# Nanobody against a Chloroflexota nitroreductase: what each replacement did

The target is a nitroreductase from an unclassified member of the Chloroflexota, and the chain shown may be only one domain of it. The binder is a nanobody of 126 residues. Both chains are numbered sequentially from their first residue, so binder numbers do not follow an antibody scheme.

Target sequence: MEDELVASGRFVRIEARGERTGLARRVTVGFVEDDEGPPGALLVAAGSSDTAWARNLVADPACRVRIGDRSFDAVAEPLEPAEHARAIRGLILRYGTPAEGLGHGPSFRLRPVAESTR

Starting binder sequence: QVQLVESGGGLVQAGGSLRLSCAVSGRTFSEAVFGWFRQAPGKEREFVATISEVLNLLLYADSVKGRFTISRDTAKNMVFLQMNSLKIEDTALYYCAVRNWEGLAIDVDDDDYLYWGQGTQVTVSS

Folding the sequences together gives this model.
């Protein structure tokens, strides 16, 4: 499946293990860069703790991230309250009205990990 | 509660066209994200198309891009899939599905779709 929104860098593709199925599951979501975190880290948020992709990351934080022409392995880390507030503010600034409800749900840092694909 | 009823499937020759319809009853249409999925015999169910009203975007699987068009008619509570230039490999049971709006999520695997229709069969013959 081609996803021009990911290729253009407007949205990020996250591939994680499905909580119920154990199979690879994919979501395309908005993001902001984490200017205060490790180089290359991204911040994402779900509107509810009941969303499947958020539950998957809580159950198994290892994920594969695709944005633009880059792909990398990452660990999803829940954000602390101050980081959450910063992430939500950034998402609202970048995407506007669609992001205004995201503060009610969980948020994560997608932290790149050292390449170890061999 | 949302109920989805697909129609418009049938037998069609390769190169032909069909228009699938999905009648939607229940919650307001403006907050839902709709998708079409299909399942061929012996294969896993696969994504075909989604319409994200919040982002005003349409998304298609590579195998159908340029041939299929998803649309909706909010006044009639309908979602459509116009299928042109049909191929034998498009033969499948086609499902309409809906999920809750989740802010910035614009497509998801089928795990996030909460309500599904029973499907309408499309058979493409040579």
């Amino acid at each position: 499946m081609e996803d021009e929104l990911v290729a253009s860098g407007r949205f990020v593709r996250i591939e994680a293990r499905g909580e119920r199925t154990g199979l690879a599951r994919r979501v395309t979501v908005g993001f902001v860069e984490d200017d205060e975190g490790p180089p290359g880290a991204l911040l994402v948020a779900a509107g509810s703790s009941d969303t499947a992709w958020a539950r998957n990351l809580v159950a198994d934080p290892a994920c594969r991230v695709r944005i633009g022409d880059r792909s990398f392995d990452a660990v999803a880390e829940p954000l602390e309250p101050a980081e959450h507030a910063r992430a939500i503010r950034g998402l609202i600034l970048r995407y506007g009205t669609p992001a205004e409800g995201l503060g009610h749900g969980p948020s994560f840092r997608l932290r790149p990990v050292a390449e170890s694909t061999r | 509660q949302v109920q989805l009823v697909e129609s418009g499937g049938g037998l069609v020759q390769a190169g032909g066209s069909l228009r699938l319809s999905c009648a939607v009853s229940g919650r307001t249409f403006s907050e839902a994200v709709f998708g079409w999925f299909r399942q061929a015999p012996g294969k896993e169910r696969e994504f075909v198309a989604t319409i994200s009203e919040v982002l005003n975007l349409l998304l298609y699987a590579d195998s159908v891009k340029g041939r299929f068009t998803i649309s909706r008619d909010t006044a009639k509570n309908m979602v459509f899939l116009q299928m042109n230039s049909l191929k034998i490999e498009d033969t499948a049971l086609y499902y309409c599905a809906v999920r809750n709006w989740e802010g910035l999520a614009i497509d998801v695997d089928d795990d996030d779709y909460l309500y599904w229709g029973q499907g309408t069969q499309v058979t493409v013959s040579s």

Structures and outcomes alike are computed, not measured: each verdict is a structure model's estimate of the interface, and nothing has been tested at the bench. The starting design had no placement on the target that could be trusted, so its contacts could not be read. Each round below was compared with the working design, meaning the best design up to that point.

## Glu102→Gln/Gly103→Leu/Val108→Tyr/Asp110→Ser

All four positions lie in CDR3, the long third loop. With the starting design unplaced, none of the old side chains could be assigned a target partner.

The variant's engagement with the target was predicted to fade, and the working design stayed as it was. The new residues had no reliable placement either. The replacements removed two negative charges and added two larger hydrophobic or aromatic side chains, but the contacts do not show which change mattered.

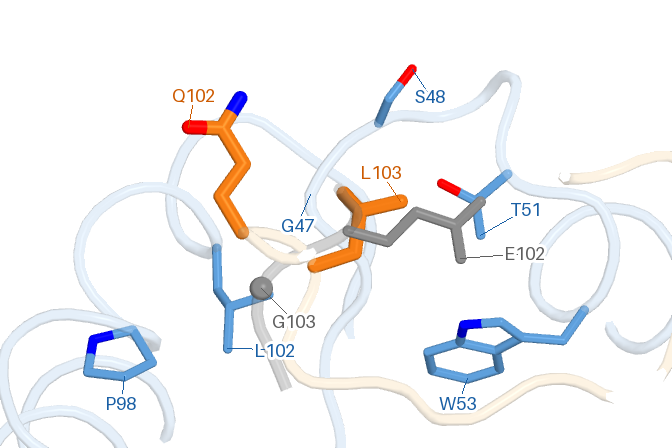
Close-up of Gly103→Leu and Glu102→Gln near target residues Thr51, Trp53 and Pro98, with the old side chains gray, the new ones orange and the target's residues blue. In every panel, a dashed line is a polar contact in that particular model; the text counts only contacts that most of the models share.

## Ala105→Ser/Asp109→Met

This round also stayed within CDR3 and began from the same unplaced design, so the old Ala105 and Asp109 had no known partners.

With these replacements made, binding to the target was predicted to be poorer, and neither was kept. Ser105 and Met109 could not be placed with confidence. No contact explains the result, and the two effects cannot be separated.

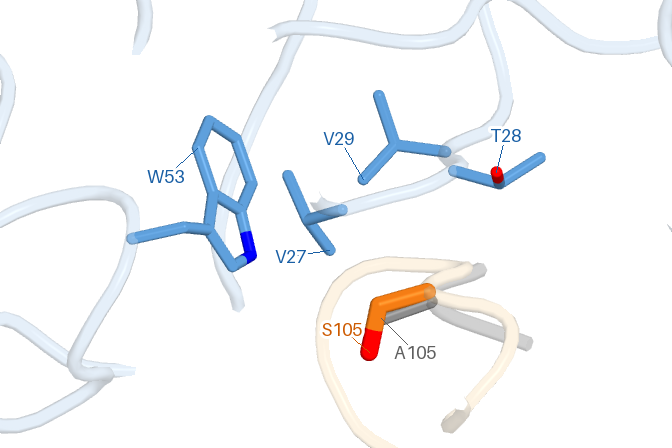
Close-up of Ala105→Ser near target residues Val27, Thr28, Val29 and Trp53.

## Leu57→Ala/Glu102→Asp/Asp109→Tyr/Asp112→Thr

Leu57 sits in CDR2 and the other three in CDR3. As before, the old residues had no readable contacts.

The thing to know about this set is that it was predicted to strengthen the interaction with the target. All four replacements were carried into the working design, which now had a readable pose. Ala57 lay against the target's Leu5. Asp102 hydrogen-bonded to Thr51 and Trp53. Tyr109 rested on Arg25 and Arg26, and its side chain hydrogen-bonded to the backbone of Arg26. Thr112 made only slight contact with Arg25 and Ala52. A plausible reason is that Tyr109 offers the arginines an aromatic surface as well as a polar group, though the gain belongs to the set.

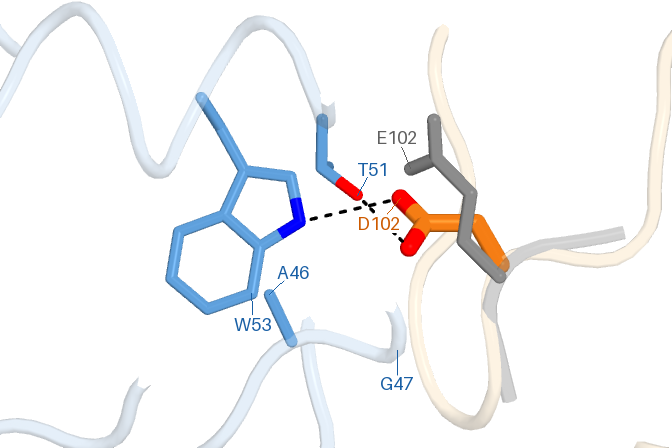
Close-up of Glu102→Asp near target residues Ala46, Gly47, Thr51 and Trp53.

## Asp107→Glu

In the working design, Asp107 in CDR3 grazed the target's Arg25, Arg26 and Val27.

Asp107→Glu on the binder: predicted binding up against the working design, so Glu107 was kept. It shifted its light contact to Val27, Thr51 and Trp53, while the neighboring Asp102 lost its hydrogen bond to Thr51. The longer side chain keeps the negative charge and perhaps reaches further, but these weak contacts do not really account for the improvement.

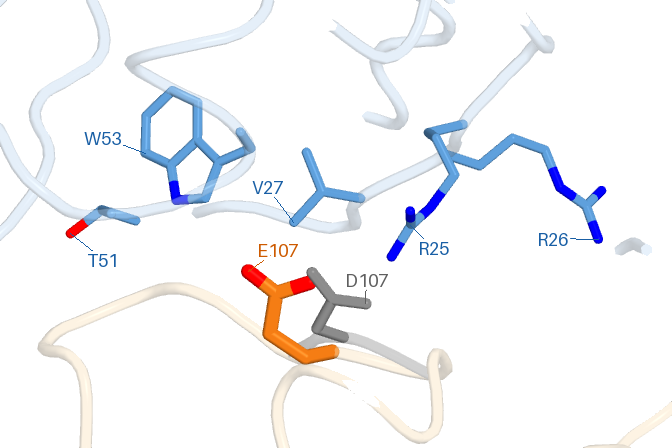
Close-up of Asp107→Glu near target residues Arg25, Arg26, Val27, Thr51 and Trp53.

## Leu55→Ile/Ala57→Ile/Tyr109→Glu

Two CDR2 residues and one in CDR3 changed together. Leu55 had been lying against the target's Phe11 and Pro98, and Ala57 against Leu5. Tyr109 covered Arg25 and Arg26 and hydrogen-bonded to the backbone of Arg26.

The variant's engagement with the target was predicted to fade badly, and the working design was unchanged. None of the three new residues had a dependable placement. Glu109 would bring a negative charge toward two arginines, which sounds favorable, yet it also gives up Tyr109's aromatic ring. That loss may have contributed, but the round does not isolate it.

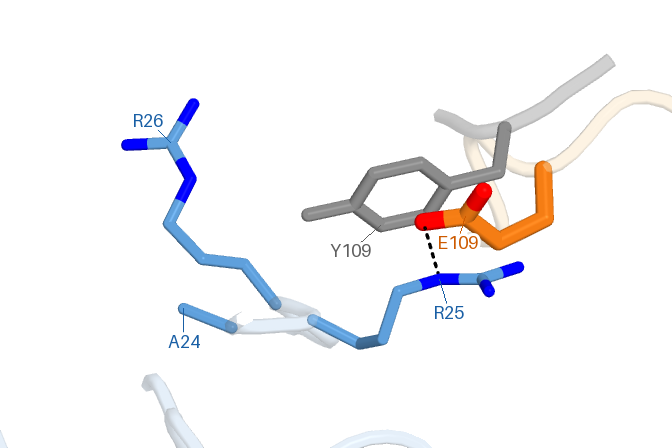
Close-up of Tyr109→Glu near target residues Ala24, Arg25 and Arg26.

## Val54→Tyr/Leu59→Ser/Ile106→Tyr/Asp111→Gln

In CDR2, Val54 lay against the target's Pro98 and Leu59 against Asp3. In CDR3, Ile106 packed against Thr28 and shared a backbone-to-backbone hydrogen bond with it, while Asp111 formed a salt bridge with Arg20 and Arg25.

With these replacements made, binding was predicted to be much poorer, and none was kept. The pose could no longer be trusted. Gln111 is neutral and cannot replace the salt bridge, a likely part of the loss, although three other positions changed too.

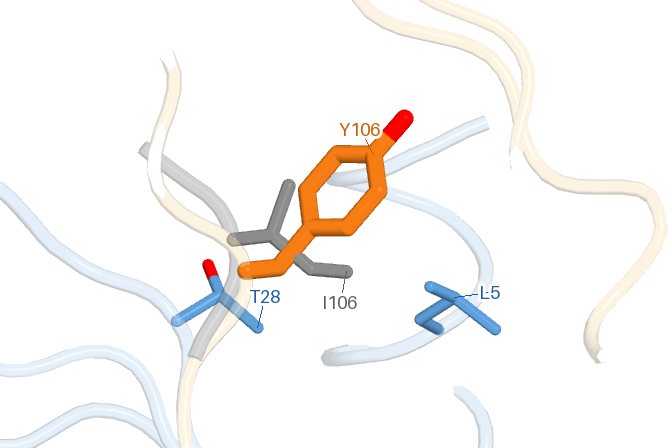
Close-up of Ile106→Tyr near target residues Leu5 and Thr28.

## Ala57→Pro/Leu59→Phe

Both positions are in CDR2. Ala57 was in contact with the target's Leu5, and Leu59 with Asp3.

The thing to know about this pair is that it was predicted to weaken the interaction with the target greatly, so the working design stood. The pose remained readable. Pro57 only brushed Leu5, while Phe59 covered Met1 and Asp3. Asp102 gained contact with Thr51, but Leu104 in CDR3 lost its packing against Leu91, Pro98 and Ala99. That lost hydrophobic contact may explain much of the drop, whichever replacement caused it.

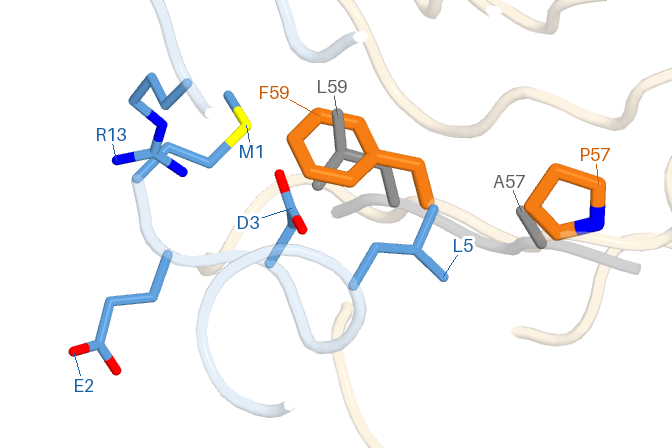
Close-up of Leu59→Phe and Ala57→Pro near target residues Met1, Asp3 and Leu5.

## Leu59→Met/Asp111→Asn

Leu59 was again resting against the target's Asp3, and Asp111 was paired with Arg20 and Arg25.

Leu59→Met/Asp111→Asn on the binder: predicted binding far down against the working design, which was retained. Neither new side chain could be placed reliably. Asn111 is close to Asp in size but carries no charge, so losing the salt bridge is a reasonable suspect. The contribution of Met59 remains unknown.

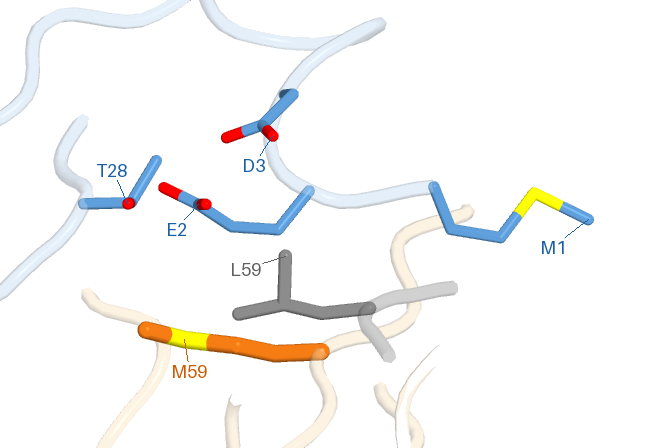
Close-up of Leu59→Met near target residues Met1, Glu2, Asp3 and Thr28.

## Ser52→Leu/Glu53→Trp/Asn100→Gln

Ser52 and Glu53 are in CDR2 and Asn100 is in CDR3. None of them had a steady contact with the target.

The variant's engagement with the target was predicted to intensify, and all three replacements joined the working design. Leu52 now lay against Phe11, while Trp53 and Gln100 still had no steady partner. Elsewhere, Ala57 also reached Phe11, Lys65 met Met1, and Asp102 regained its hydrogen bond to Thr51; Asp62 lost its contact with Met1. Hydrophobic Leu52 suits the aromatic Phe11 better than a small polar serine would, a likely part of the gain.

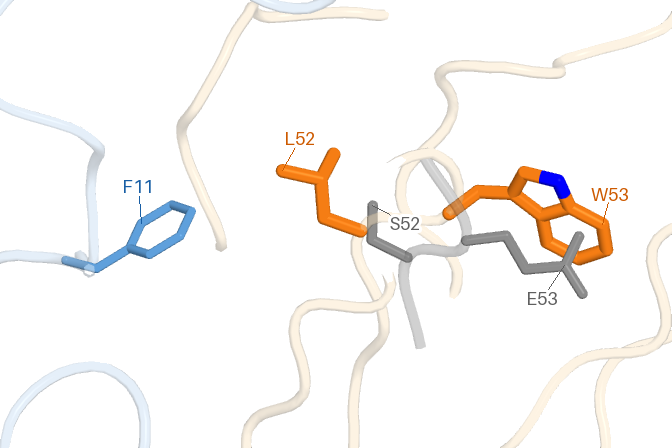
Close-up of Ser52→Leu and Glu53→Trp near target residue Phe11.

## Phe29→Ser/Leu58→Lys

Phe29, in CDR1, had no steady contact with the target. Leu58, in CDR2, made slight contact with Leu5.

With these replacements made, binding was predicted to be better, and both were carried forward. Ser29 grazed Glu100, and Lys58 lightly touched Asp3 and Leu5. The larger changes were next door: Ser30 gained hydrogen bonds to Glu100 through both its backbone and its side chain, and Glu31 gained contact with Ala99. In exchange, Val54 left Pro98, Lys65 left Met1 and Leu104 lost its packing against Gly30. The new hydrogen bonds probably helped, though the pair cannot be split.

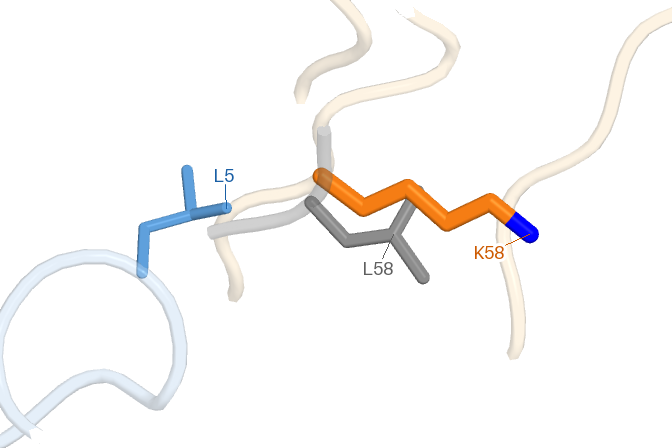
Close-up of Leu58→Lys near target residue Leu5.

## Ser30→Gly/Glu31→Leu/Leu59→Ala/Tyr109→Trp

In CDR1, Ser30 held its two hydrogen bonds to the target's Glu100. Glu31 lay against Ala99 and Glu100, and its side chain hydrogen-bonded to the backbones of Glu100 and Gly101. Leu59 rested on Asp3, and Tyr109 on Arg25 and Arg26, with its hydrogen bond to the backbone of Arg26.

The thing to know about this set is that it was predicted to weaken the interaction with the target severely. The working design was kept, and the variant had no trustworthy pose. Gly30 and Leu31 have no polar side-chain groups to replace the lost hydrogen bonds, which probably hurt, but four changes came together.

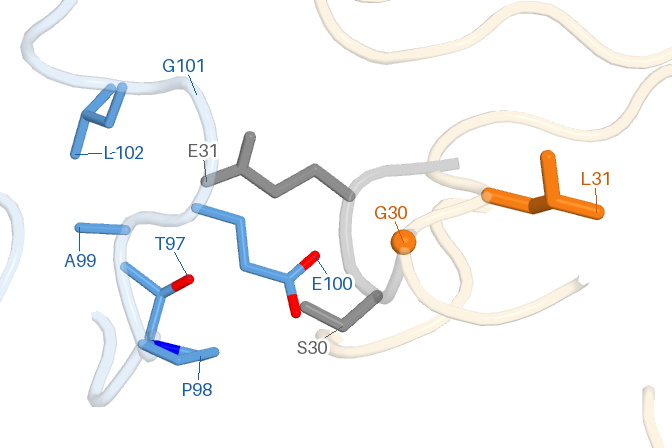
Close-up of Glu31→Leu and Ser30→Gly near target residues Ala99, Glu100 and Gly101, with the variant laid onto the earlier design's pose.

## Asp111→Gly

This was a single replacement in CDR3, where Asp111 formed its salt bridge with the target's Arg20 and Arg25.

Asp111→Gly on the binder: predicted binding far down against the working design, which therefore kept Asp111. The variant could not be placed with confidence. With nothing else changed, the loss can be assigned to this position. Glycine has no side chain to carry a charge, so the missing salt bridge is the likely reason.

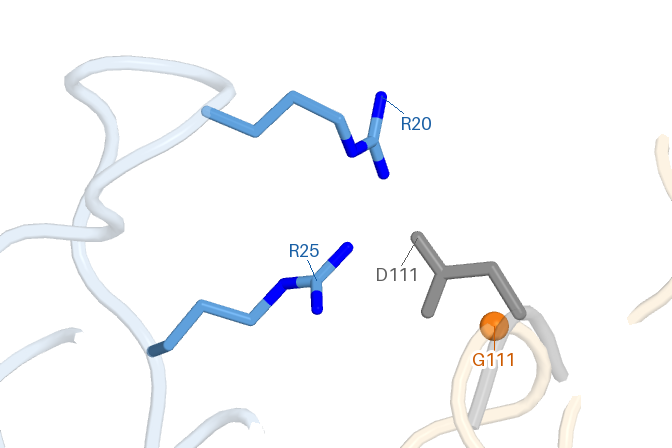
Close-up of Asp111→Gly near target residues Arg20 and Arg25, with the variant laid onto the earlier design's pose.

## Glu31→Tyr/Leu52→Phe/Leu104→Ala/Ile106→Asn

Glu31 gripped the target's 99–101 loop, and Leu52 lay against Phe11. Leu104 packed against Tyr95 and Thr97 and shared a backbone-to-backbone hydrogen bond with Gly30. Ile106 had the same kind of bond with Thr28.

The variant's engagement with the target was predicted to fade sharply, and nothing was carried forward. The whole pose shifted. Tyr31 only skimmed Pro98, Phe52 stayed on Phe11, Ala104 made slight contacts around Val27 to Val29 and Trp53, and Asn106 packed against Thr28. Leu59 reached Met1 and Trp101 reached Pro98 and Ala99, but Ser30 lost both hydrogen bonds and Ala57 left Phe11. Ala104's smaller hydrophobic surface may have loosened the fit; the round cannot prove it.

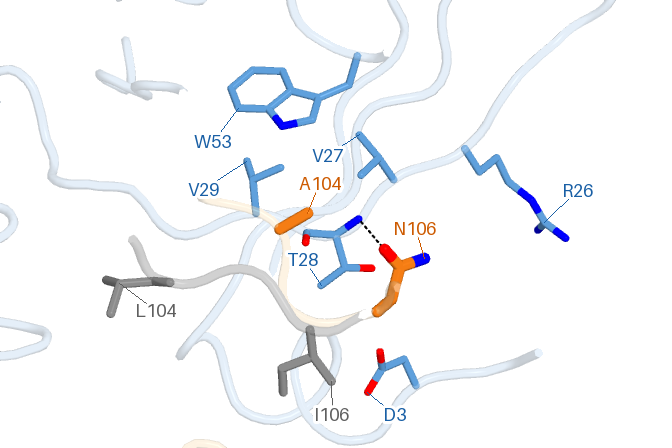
Close-up of Leu104→Ala and Ile106→Asn near target residues Val27, Thr28, Val29 and Trp53, with the old binder laid onto the new pose.

## Leu104→Gln/Ala105→Arg

Leu104 had the contacts just described, with Tyr95, Thr97 and Gly30. Its neighbor Ala105 lay against the target's Val29 and Trp53.

With these replacements made, binding was predicted to be much poorer, and the working design remained in place. No reliable pose was left. A long, charged arginine is a poor match for the hydrophobic surface of Val29 and Trp53, and glutamine is more polar than leucine, so either or both could be responsible.

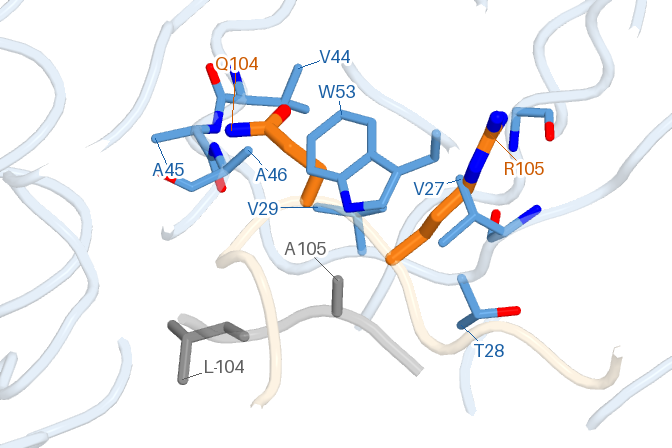
Close-up of Leu104→Gln and Ala105→Arg near target residues Val27, Val29 and Trp53, with the variant laid onto the earlier design's pose.

## Leu55→Ile/Ala57→Tyr/Tyr109→Glu

Leu55 now packed against the target's Phe11 and Tyr95, and its backbone hydrogen-bonded to Arg10. Ala57 touched Leu5 and Phe11, and Tyr109 kept its place on Arg25 and Arg26.

The thing to know about this set is that it was predicted to weaken the interaction with the target drastically, so none of it was kept. The new residues had no dependable placement. Tyr57 is much bulkier than alanine and may not fit between Leu5 and Phe11, but the other two replacements were present as well.

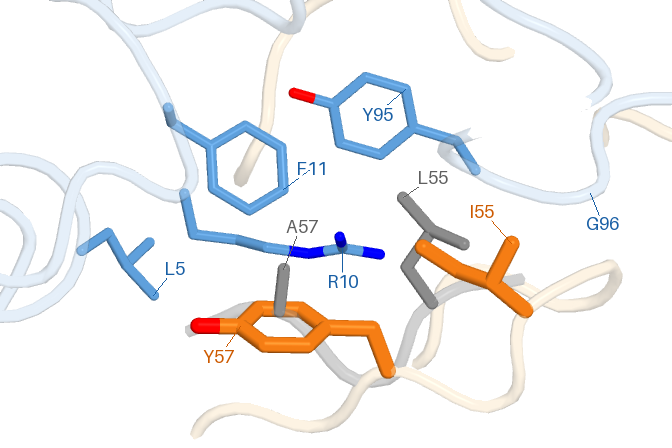
Close-up of Leu55→Ile and Ala57→Tyr near target residues Leu5, Arg10, Phe11 and Tyr95.

## Glu31→Asn

Glu31 was changed alone. It lay against Ala99 and Glu100, and its side chain hydrogen-bonded to the backbones of Glu100 and Gly101.

Glu31→Asn on the binder: predicted binding down against the working design, which kept Glu31. Asn31 still hydrogen-bonded to the backbone of Glu100 but no longer to that of Gly101. Asp62 gained a hydrogen bond to the backbone of Met1, while backbone bonds from Ser30 to Glu100 and from Leu55 to Arg10 disappeared, as did Asp102's bond to the backbone of Gly47. Asparagine's shorter side chain probably holds this loop less fully.

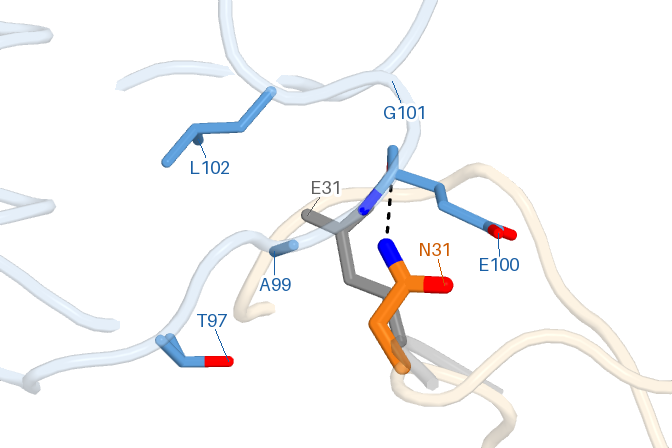
Close-up of Glu31→Asn near target residues Ala99, Glu100 and Gly101.

## Ser29→Gly/Leu59→Ile

Ser29 grazed the target's Glu100, and Leu59 lay against Asp3.

The variant's engagement with the target was predicted to remain steady, and the working design was left as it was. Gly29 still grazed Glu100, while Ile59 touched Leu5 and Thr28 as well as Asp3. Isoleucine is similar to leucine in size and hydrophobicity, which may be why little changed; the extra contacts brought no visible benefit.

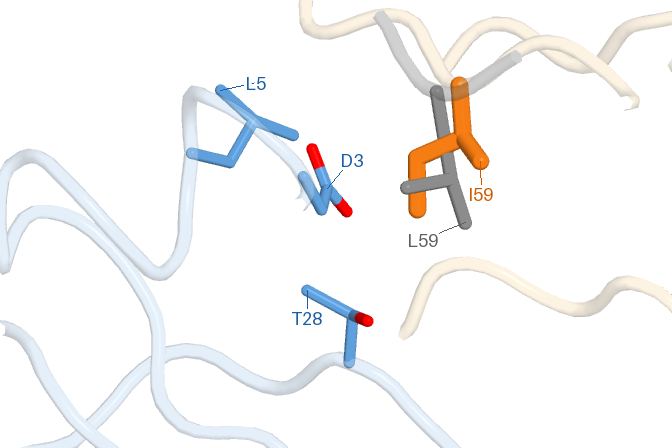
Close-up of Leu59→Ile near target residues Asp3, Leu5 and Thr28.

## The final design

The best design overall was the one reached with Phe29→Ser/Leu58→Lys. It also carries Ser52→Leu, Glu53→Trp, Leu57→Ala, Asn100→Gln, Glu102→Asp, Asp107→Glu, Asp109→Tyr and Asp112→Thr. Its predicted binding is far better than the start's, and its modelled interface is confident.

Final binder sequence: QVQLVESGGGLVQAGGSLRLSCAVSGRTSSEAVFGWFRQAPGKEREFVATILWVLNAKLYADSVKGRFTISRDTAKNMVFLQMNSLKIEDTALYYCAVRQWDGLAIEVYDDTYLYWGQGTQVTVSS

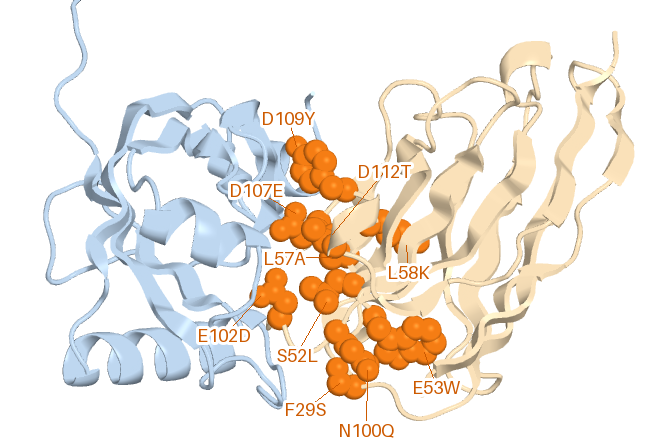
The whole final complex, with the target pale blue, the binder pale orange and the side chains that differ from the start shown as orange spheres.

## What this target wants from a binder

The predictions favor a nanobody that uses all three loops, with CDR3 doing the most. The clearest lesson is at position 111, which needs a negative charge facing the target's Arg20 and Arg25: glycine alone caused a large predicted loss, and the neutral Asn and Gln fared just as badly in combinations. At position 31, Glu is preferred for holding the backbone of the 99–101 loop, since Asn alone was predicted to be worse. At position 107, Glu was favored over Asp, for reasons the contacts leave unclear.

Other lessons are less certain because the replacements came in groups. Position 109 appears to want Tyr over Arg25 and Arg26; Met, Glu and Trp all appeared in losing sets. Position 102 seems to suit Asp, near Thr51 and Trp53. Leu104 and small Ala105 fit the hydrophobic ground around Tyr95, Val29 and Trp53, where polar or charged substitutes are best avoided. Ile106 is worth keeping beside Thr28.

In CDR2, Leu52 and Leu55 suit Phe11, and position 57 seems to want something small, with Ala favored over bulkier choices. Position 59 tolerates Leu or Ile near Asp3, while Ser, Ala, Met and Phe all came in losing sets. In CDR1, Ser30 is worth preserving for its hydrogen bonds to Glu100. Above all, the predictions warn against trading away charge at 111, and against judging a replacement by its number of new contacts.